# Fitting a minibinder to a nucleoside 2-deoxyribosyltransferase

A phenylalanine marks this site on the nucleoside 2-deoxyribosyltransferase from Hansschlegelia. It sits on a strand whose backbone is available for pairing, with a helix alongside. Our starting point is a 71-residue minibinder.

Target sequence: MKAYLAGPEVFLPDAAAIGREKKEICRTYGLEGLYPVDDSEPGEGSEAAQRIFAANDALIRSCDLVIANLTPFRSVSADVGTAFEVGMAFALGKSVFGYSNEPALLVDRVAQDGMLVEDFGGFDNLMLTQAVTGFVSSPNGRPLPLGDLAVFEACVAMAAQALGDLTQSQRRMAL

Starting binder: SLEELKEFAIKLAELLEKLGYPNKKSSVEEEDGSKYIVFTDDDDDDDDDDYELRIQIDENGEIVKIIYMYR

A model of the two together, with the target as the first chain:
Amino acid sequence: MKAYLAGPEVFLPDAAAIGREKKEICRTYGLEGLYPVDDSEPGEGSEAAQRIFAANDALIRSCDLVIANLTPFRSVSADVGTAFEVGMAFALGKSVFGYSNEPALLVDRVAQDGMLVEDFGGFDNLMLTQAVTGFVSSPNGRPLPLGDLAVFEACVAMAAQALGDLTQSQRRMAL
Amino acid sequence: SLEELKEFAIKLAELLEKLGYPNKKSSVEEEDGSKYIVFTDDDDDDDDDDYELRIQIDENGEIVKIIYMYR
Repeated sequence: MKAYLAGPEVFLPDAAAIGREKKEICRTYGLEGLYPVDDSEPGEGSEAAQRIFAANDALIRSCDLVIANLTPFRSVSADVGTAFEVGMAFALGKSVFGYSNEPALLVDRVAQDGMLVEDFGGFDNLMLTQAVTGFVSSPNGRPLPLGDLAVFEACVAMAAQALGDLTQSQRRMAL
Repeated sequence: SLEELKEFAIKLAELLEKLGYPNKKSSVEEEDGSKYIVFTDDDDDDDDDDYELRIQIDENGEIVKIIYMYR
């Protein structure tokens, strides 16, 4: 089974090393990890953006599931590109398993600025919380650095277990 | 079956515990016709907020959603 590894770690200086480690963790749980920047070349100008988008679009369409790093990135919410990919995968009927290295709930991350804040007990905006099949955050209330993979491994473990059960249920319904 | 689902839930909880996710109490909860298998960190009788593993089950006994987060 192939897992698309969505997340903003591609913006870190050690993105390639993180990608390799994510793939190894996936292999340990019987999954093939698809990392967005694994085969990218140094791009020039806007044609790189088109090529990268097309490559990631193809990876998402080819995968069996998505593992999404939904850790707040440059905002109180998940990376915009990652959120887009979650929505795409959901619309394609693929299971999405999200994680966050930030244990605080959305309501606790948003500054009081006189605007309404949704308070559904969610880790992020309701469109993300409702689109995921499973979610895990950092244990013991401790935030972890964006590139830390302990929560990622827990998410992979959860996804691998859940997919065995969900697949069996779908087969029973088809019979 | 409910037994297969309980076995899955226990196996998942044990796997997550090895990865640093404590869970010492379990219960079955109902909310709006949905059933949940819930594992919590061990708090005696304090009503303090804790992290929970919640496994949502549909009316056919199938897993719908798995959430581990602060409650």

All structures and binding outcomes here are predictions, with no affinity measurements behind them.

The binder's fourth strand pairs with the target's strand around that phenylalanine, Phe135, while its first helix lies against the target helix spanning Glu153 to Asp165. Each variant is built on the working design, meaning the best so far, and compared with it. Swapped residues always belong to the binder, and the partners they contact belong to the target.

## 1. Positions 12, 16, 65 and 66

This variant has methionine in place of Leu12, isoleucine in place of Leu16, glutamate in place of Lys65 and leucine in place of Ile66. It is predicted to bind less avidly than the working design.

The model cannot place it reliably. Originally, Leu12 and Ile66 rest against Met158, Leu16 grazes Ala154, and Lys65 hydrogen-bonds to the backbone of Thr129, Gln130 and Val132. Glutamate cannot donate such bonds, a plausible cost, though the swaps cannot be separated.

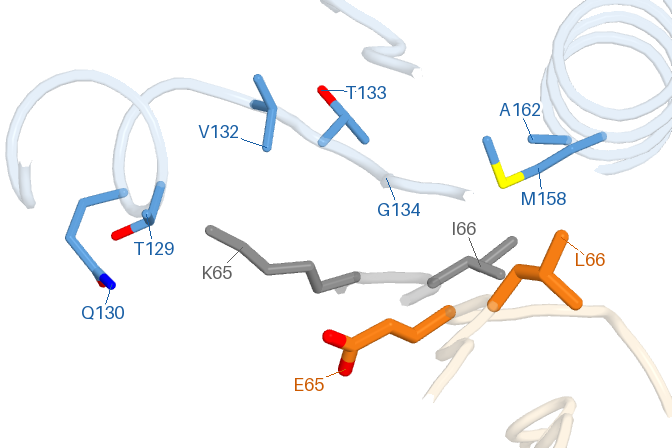
Leucine at 66 and glutamate at 65 near the target's Thr129, Val132 and Met158, with old side chains gray, new ones orange and target residues blue. These views use one predicted model apiece and draw its polar contacts as dashes; some don't hold up in repeat predictions, and the text doesn't count them.

## 2. Position 22

Under isoleucine in place of Pro22, the interface is predicted to become weaker.

This loop proline has no consistent partner, yet the variant has no dependable docked structure. The contacts do not explain the loss.

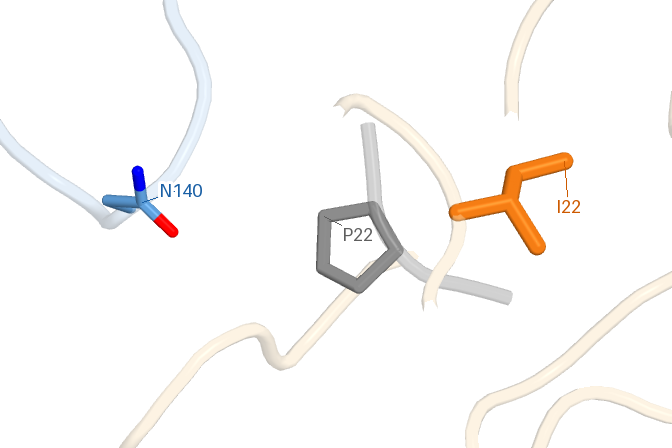
Isoleucine in place of Pro22, with the target's Asn140.

## 3. Positions 11 and 21

In comparison to the working design, the binder with isoleucine in place of Lys11 and tryptophan in place of Tyr21 shows essentially no change in predicted affinity.

Either residue at helix position 11 only brushes Gln161. In the loop, tryptophan keeps tyrosine's contacts with Val136, Pro139 and Ala154 and its hydrogen bond to the Ser137 backbone, and also reaches Val151. Both rings carry a donor, which may make them interchangeable here. Tyr21 stays.

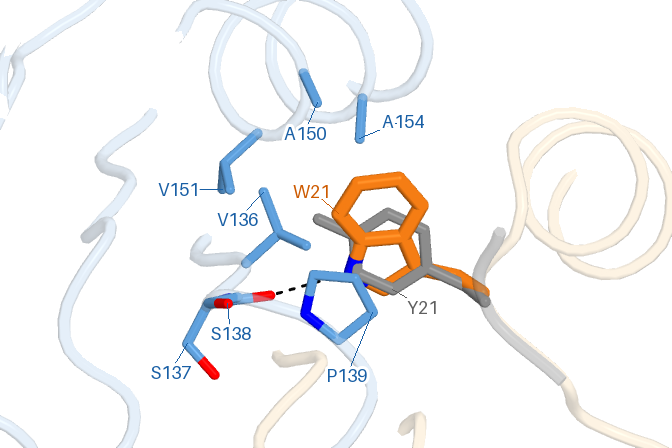
Tryptophan in place of Tyr21, among the target's Val136, Ser137, Pro139, Val151 and Ala154.

## 4. Positions 19 and 21

When introduced together, tyrosine in place of Leu19 and phenylalanine in place of Tyr21 impair predicted binding.

No trustworthy complex emerges. Phenylalanine lacks the hydroxyl that can bond to Ser137, and tyrosine may be too bulky where helix residue Leu19 meets Glu153 and Ala154. Either could be responsible.

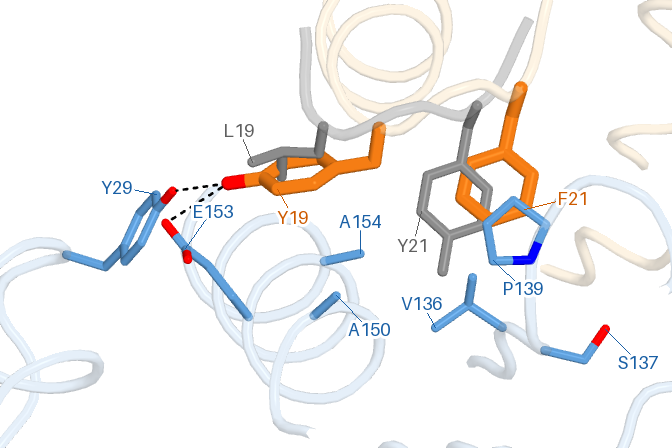
Phenylalanine at 21 and tyrosine at 19, near the target's Ser137, Glu153 and Ala154.

## 5. Position 66

With leucine in place of Ile66, predicted binding holds steady.

Leucine preserves the backbone pairing with Thr133 and Phe135 and still covers Met158. This suggests that the first variant's loss involves its other swaps. The working design keeps isoleucine.

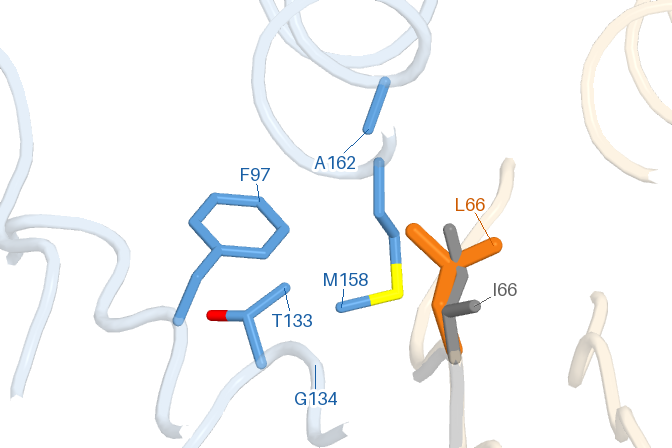
Leucine in place of Ile66, beside the target's Thr133, Gly134 and Met158.

## 6. Positions 12 and 69

The variant with histidine in place of Leu12 and asparagine in place of Met69 is expected to bind less avidly.

Its placement is uncertain. Leu12 had lain against Met158 and Gln161, and strand residue Met69 against Phe123 and Phe135. Both replacements are more polar and may cover these surfaces poorly, but neither is tested alone.

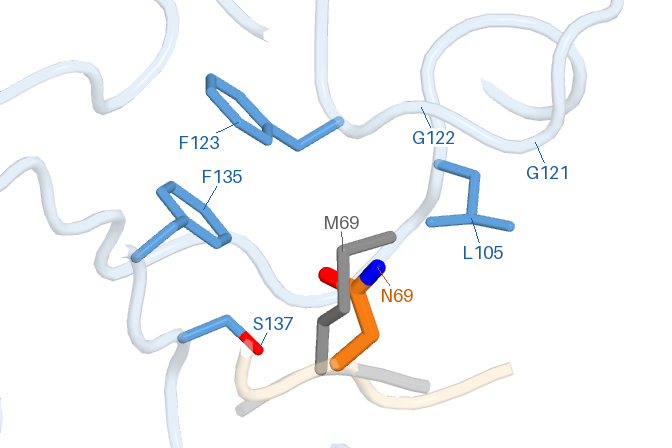
Asparagine in place of Met69, near the target's Phe123 and Phe135.

## 7. Position 23

Under phenylalanine in place of Asn23, the interface is predicted to become much stronger.

Neither side chain at this loop position holds a contact with the target. Elsewhere, the binder's Lys11 settles against Gln161, Ile67 against Gly134 and Tyr70 against Leu105, while its Tyr51 leaves Asn140. The effect is presumably indirect, perhaps through the binder's own packing. This becomes the working design.

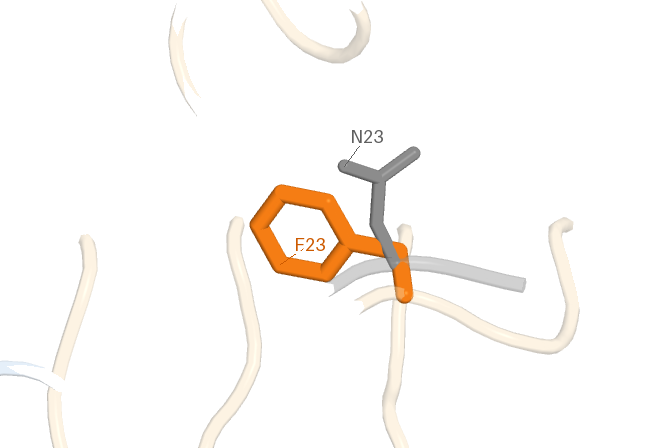
Phenylalanine in place of Asn23, with no target residue close enough to draw.

## 8. Position 63

In comparison to the working design, the binder with proline in place of Ile63 shows a predicted loss of affinity.

This loop position gives up its contact with Leu166. The binder's Lys11, Ile67 and Met69 also lose Gln161, Gly134 and Gly122, respectively, although its Lys65 gains a bond to the Thr129 backbone. The scattered changes suggest a shift in how this particular design sits.

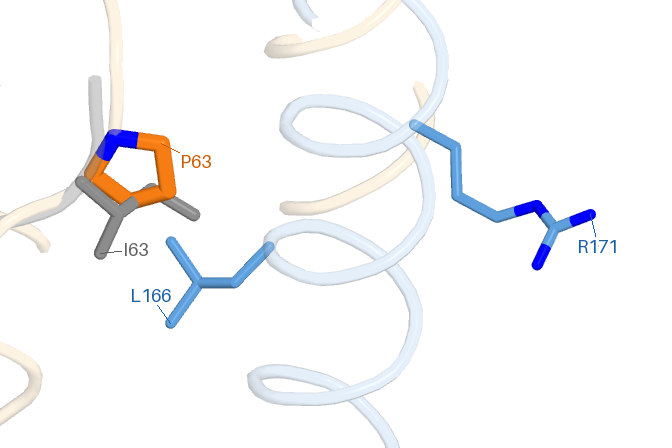
Proline in place of Ile63, near the target's Leu166 and Arg171.

## 9. Position 8

When introduced into the first helix, isoleucine in place of Phe8 severely impairs predicted binding.

The ring spans Gln161, Ala162 and Asp165, whereas isoleucine reaches only Asp165. The binder's Lys11, Tyr51 and Ile67 lose contacts too. Being hydrophobic is apparently not enough: this stretch of target helix seems to need a broad side chain.

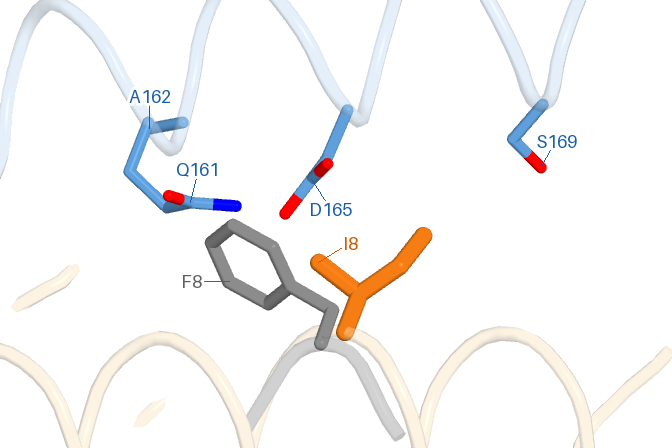
Isoleucine in place of Phe8, facing the target's Gln161, Ala162 and Asp165.

## 10. Positions 21, 22, 62 and 67

With valine in place of Tyr21, alanine in place of Pro22, serine in place of Glu62 and valine in place of Ile67, predicted binding weakens sharply.

The model finds no convincing arrangement. Pro22 and Glu62 had only skimmed the target, so the likelier costs are losing Tyr21's ring and hydrogen bond and shortening Ile67 over Gly134 and Phe135. Neither is isolated.

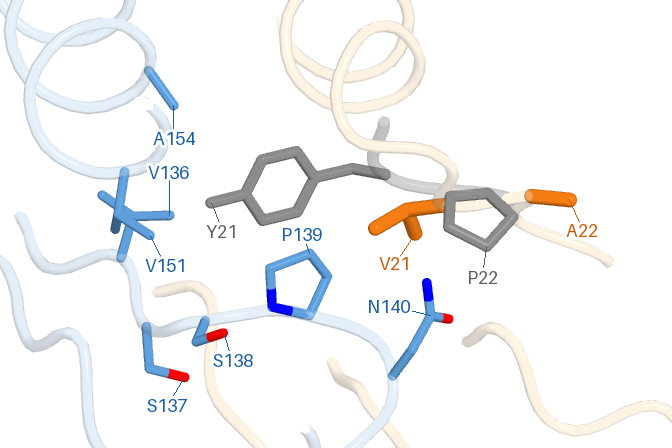
Valine at 21 and alanine at 22, near the target's Val136, Ser137, Pro139 and Asn140.

## 11. Positions 51 and 68

The variant with leucine in place of Tyr51 and arginine in place of Tyr68 is predicted to bind far less avidly.

On the third strand, position 51 loses Pro103 and Gly141. Tyr68 had paired with the backbone of Phe135 and Ser137 and leaned on Val136; arginine instead bonds to the Gly121 backbone. The binder's Ile67 and Tyr70 also lose their hold, suggesting that the swaps together disrupt the strand pairing.

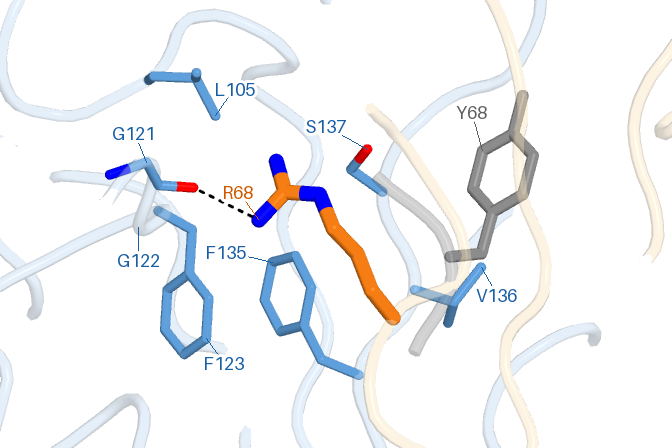
Arginine in place of Tyr68, with the target's Gly121, Phe135, Val136 and Ser137.

## 12. Position 35

Under threonine in place of Lys35, the interface is expected to become stronger.

Neither residue engages the target, so contacts offer no explanation. Threonine generally suits strands and might steady the binder's second strand. The swap is carried forward.

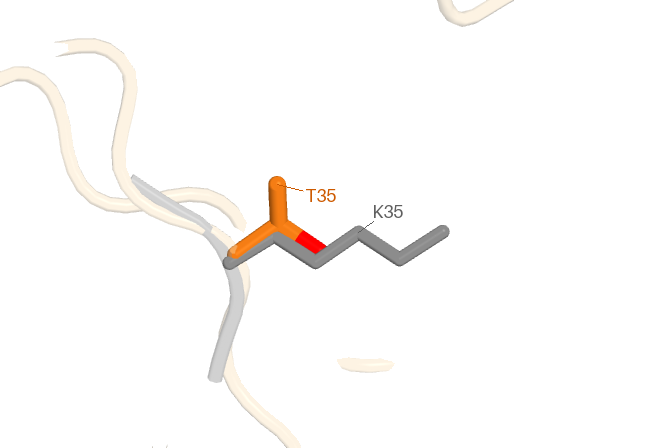
Threonine in place of Lys35, with no target residue within drawing range.

## 13. Positions 69 and 70

In comparison to the working design, the binder with glutamine in place of Met69 and lysine in place of Tyr70 shows a predicted gain in affinity.

Glutamine gives up Gly122 and Phe123, keeps Phe135, and adds contact with Leu105 and a hydrogen bond to the Gly121 backbone. Lysine retains tyrosine's contact with Leu105 and forms a salt bridge with Asp108. Elsewhere, the binder's Pro22 gains Asn140 and its Ile63 loses Leu166. Long side chains with polar tips seem to suit this mixed surface, though the credit cannot be divided. Both swaps are kept.

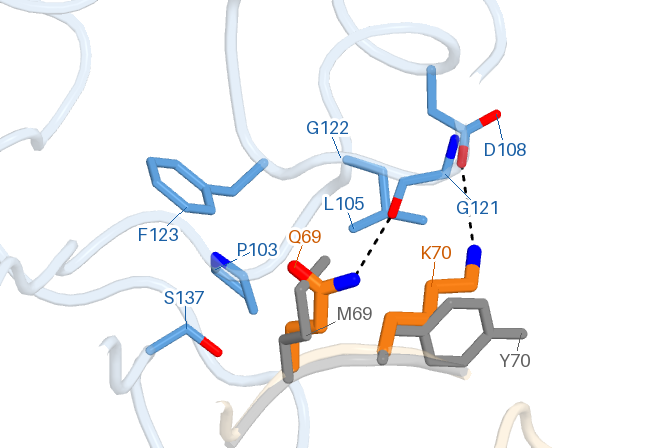
Glutamine at 69 and lysine at 70, near the target's Leu105, Asp108 and Gly121.

## 14. Position 67

When introduced into the pairing strand, phenylalanine in place of Ile67 has little effect on predicted binding.

The ring keeps Gly134 and Phe135 and extends to Phe123 and Val132. There is room for it, but more contact need not mean a better design. Ile67 stays.

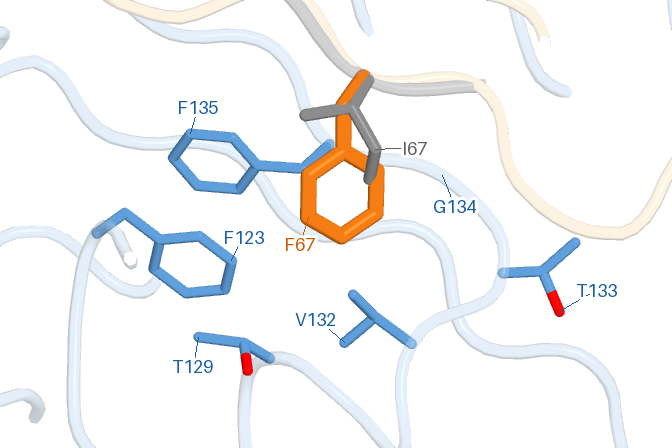
Phenylalanine in place of Ile67, among the target's Phe123, Val132, Gly134 and Phe135.

## 15. Positions 2, 11, 42 and 50

With phenylalanine in place of Leu2, asparagine in place of Lys11, serine in place of Asp42 and alanine in place of Asp50, predicted binding improves.

Helix position 2 and loop positions 42 and 50 have no lasting target contacts, and Asn11 touches Gln161 more lightly than lysine did. The binder's Tyr51 gains a hydrogen bond to the Pro103 backbone. Removing charges from the binder's aspartate-rich loop might help, but no swap is isolated. All four join the working design.

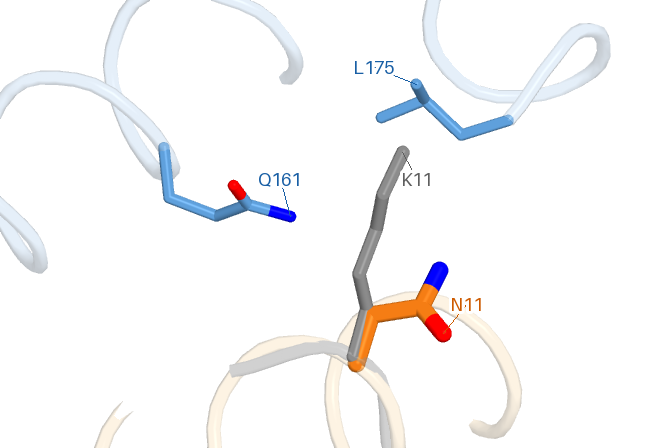
Asparagine in place of Lys11, near the target's Gln161 and Leu175.

## 16. Positions 5, 22, 61 and 63

This variant has alanine in place of Leu5, isoleucine in place of Pro22, aspartate in place of Gly61 and proline in place of Ile63. It is expected to bind about as well as the working design.

Positions 5 and 61 stay clear of the target, and 63 loses a faint contact with Leu166. Ile22 keeps Asn140 and, like the binder's Gly20, bonds to it through the backbone, while the binder's Leu12 and Ile67 lose contacts. The swaps at 22 and 63 each hurt alone earlier, so their cost seems to depend on the surrounding sequence. None is kept.

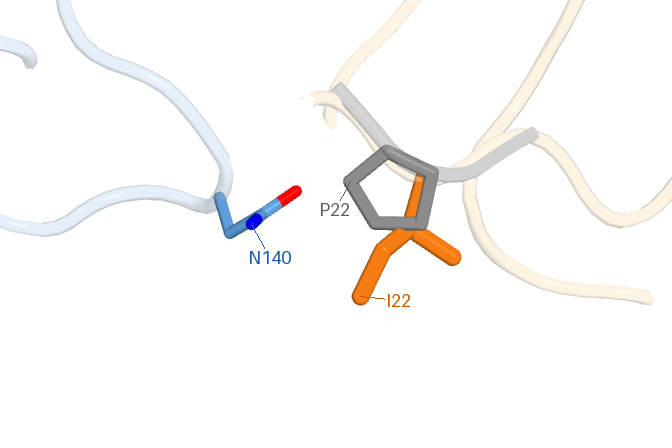
Isoleucine in place of Pro22, beside the target's Asn140.

## 17. Positions 4, 15, 65 and 66

Under lysine in place of Glu4, phenylalanine in place of Leu15, aspartate in place of Lys65 and valine in place of Ile66, the interface is predicted to become much weaker.

Position 4 remains out of contact, and Val66 preserves the pairing and the Met158 contact. However, Phe15 loses Ala157 and only grazes Gln161, while Asp65 forfeits lysine's bonds to Thr129, Gln130 and Val132. Both variants with an acid at 65 fare worse, consistent with repulsion from backbone carbonyls, although both carry other swaps.

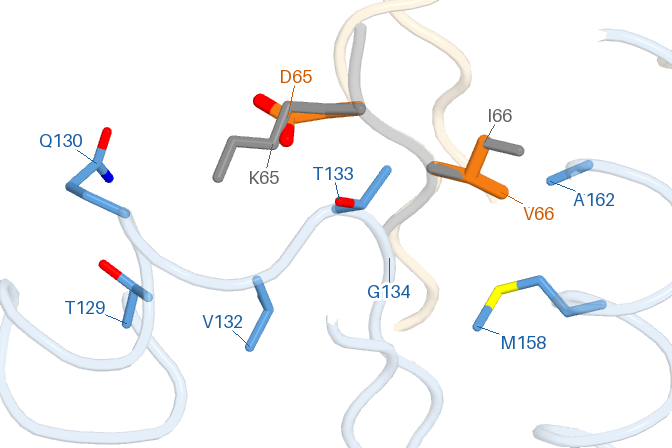
Valine at 66 and aspartate at 65, near the target's Thr129, Gln130, Val132 and Met158.

## What this target wants

The best design overall is variant 15, predicted to bind far better than the start, with a confidently modelled interface. It carries Phe2, Asn11, Phe23, Thr35, Ser42, Ala50, Gln69 and Lys70.

Final binder: SFEELKEFAINLAELLEKLGYPFKKSSVEEEDGSTYIVFTDSDDDDDDDAYELRIQIDENGEIVKIIYQKR

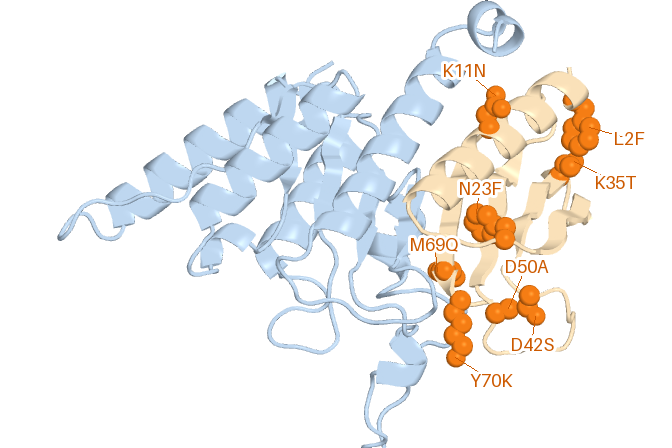
The final complex, with the target pale blue, the binder pale orange and side chains that differ from the start as orange spheres.

The predictions favor a binder strand that pairs through positions 66 and 68 with the target's Thr133, Phe135 and Ser137. Along it, they favor lysine at 65 for the target's backbone carbonyls, isoleucine or leucine at 66, isoleucine or phenylalanine at 67, and tyrosine at 68. Glutamine at 69 and lysine at 70 together suit the target's Gly121, Leu105 and Asp108.

Against the target helix, the favored binder has phenylalanine at 8 and leucines at 12, 15, 16 and 19. It also has a ring with a hydrogen-bond donor at 21 and tyrosine at 51. Positions without direct contact matter too, notably 23 and 35.

The clearest thing to avoid is trading the ring at 8 for a smaller side chain such as isoleucine. On the less certain evidence of combined swaps, the predictions also disfavor an acid at 65, losing the donor at 21, and replacing the tyrosines at 51 and 68 together.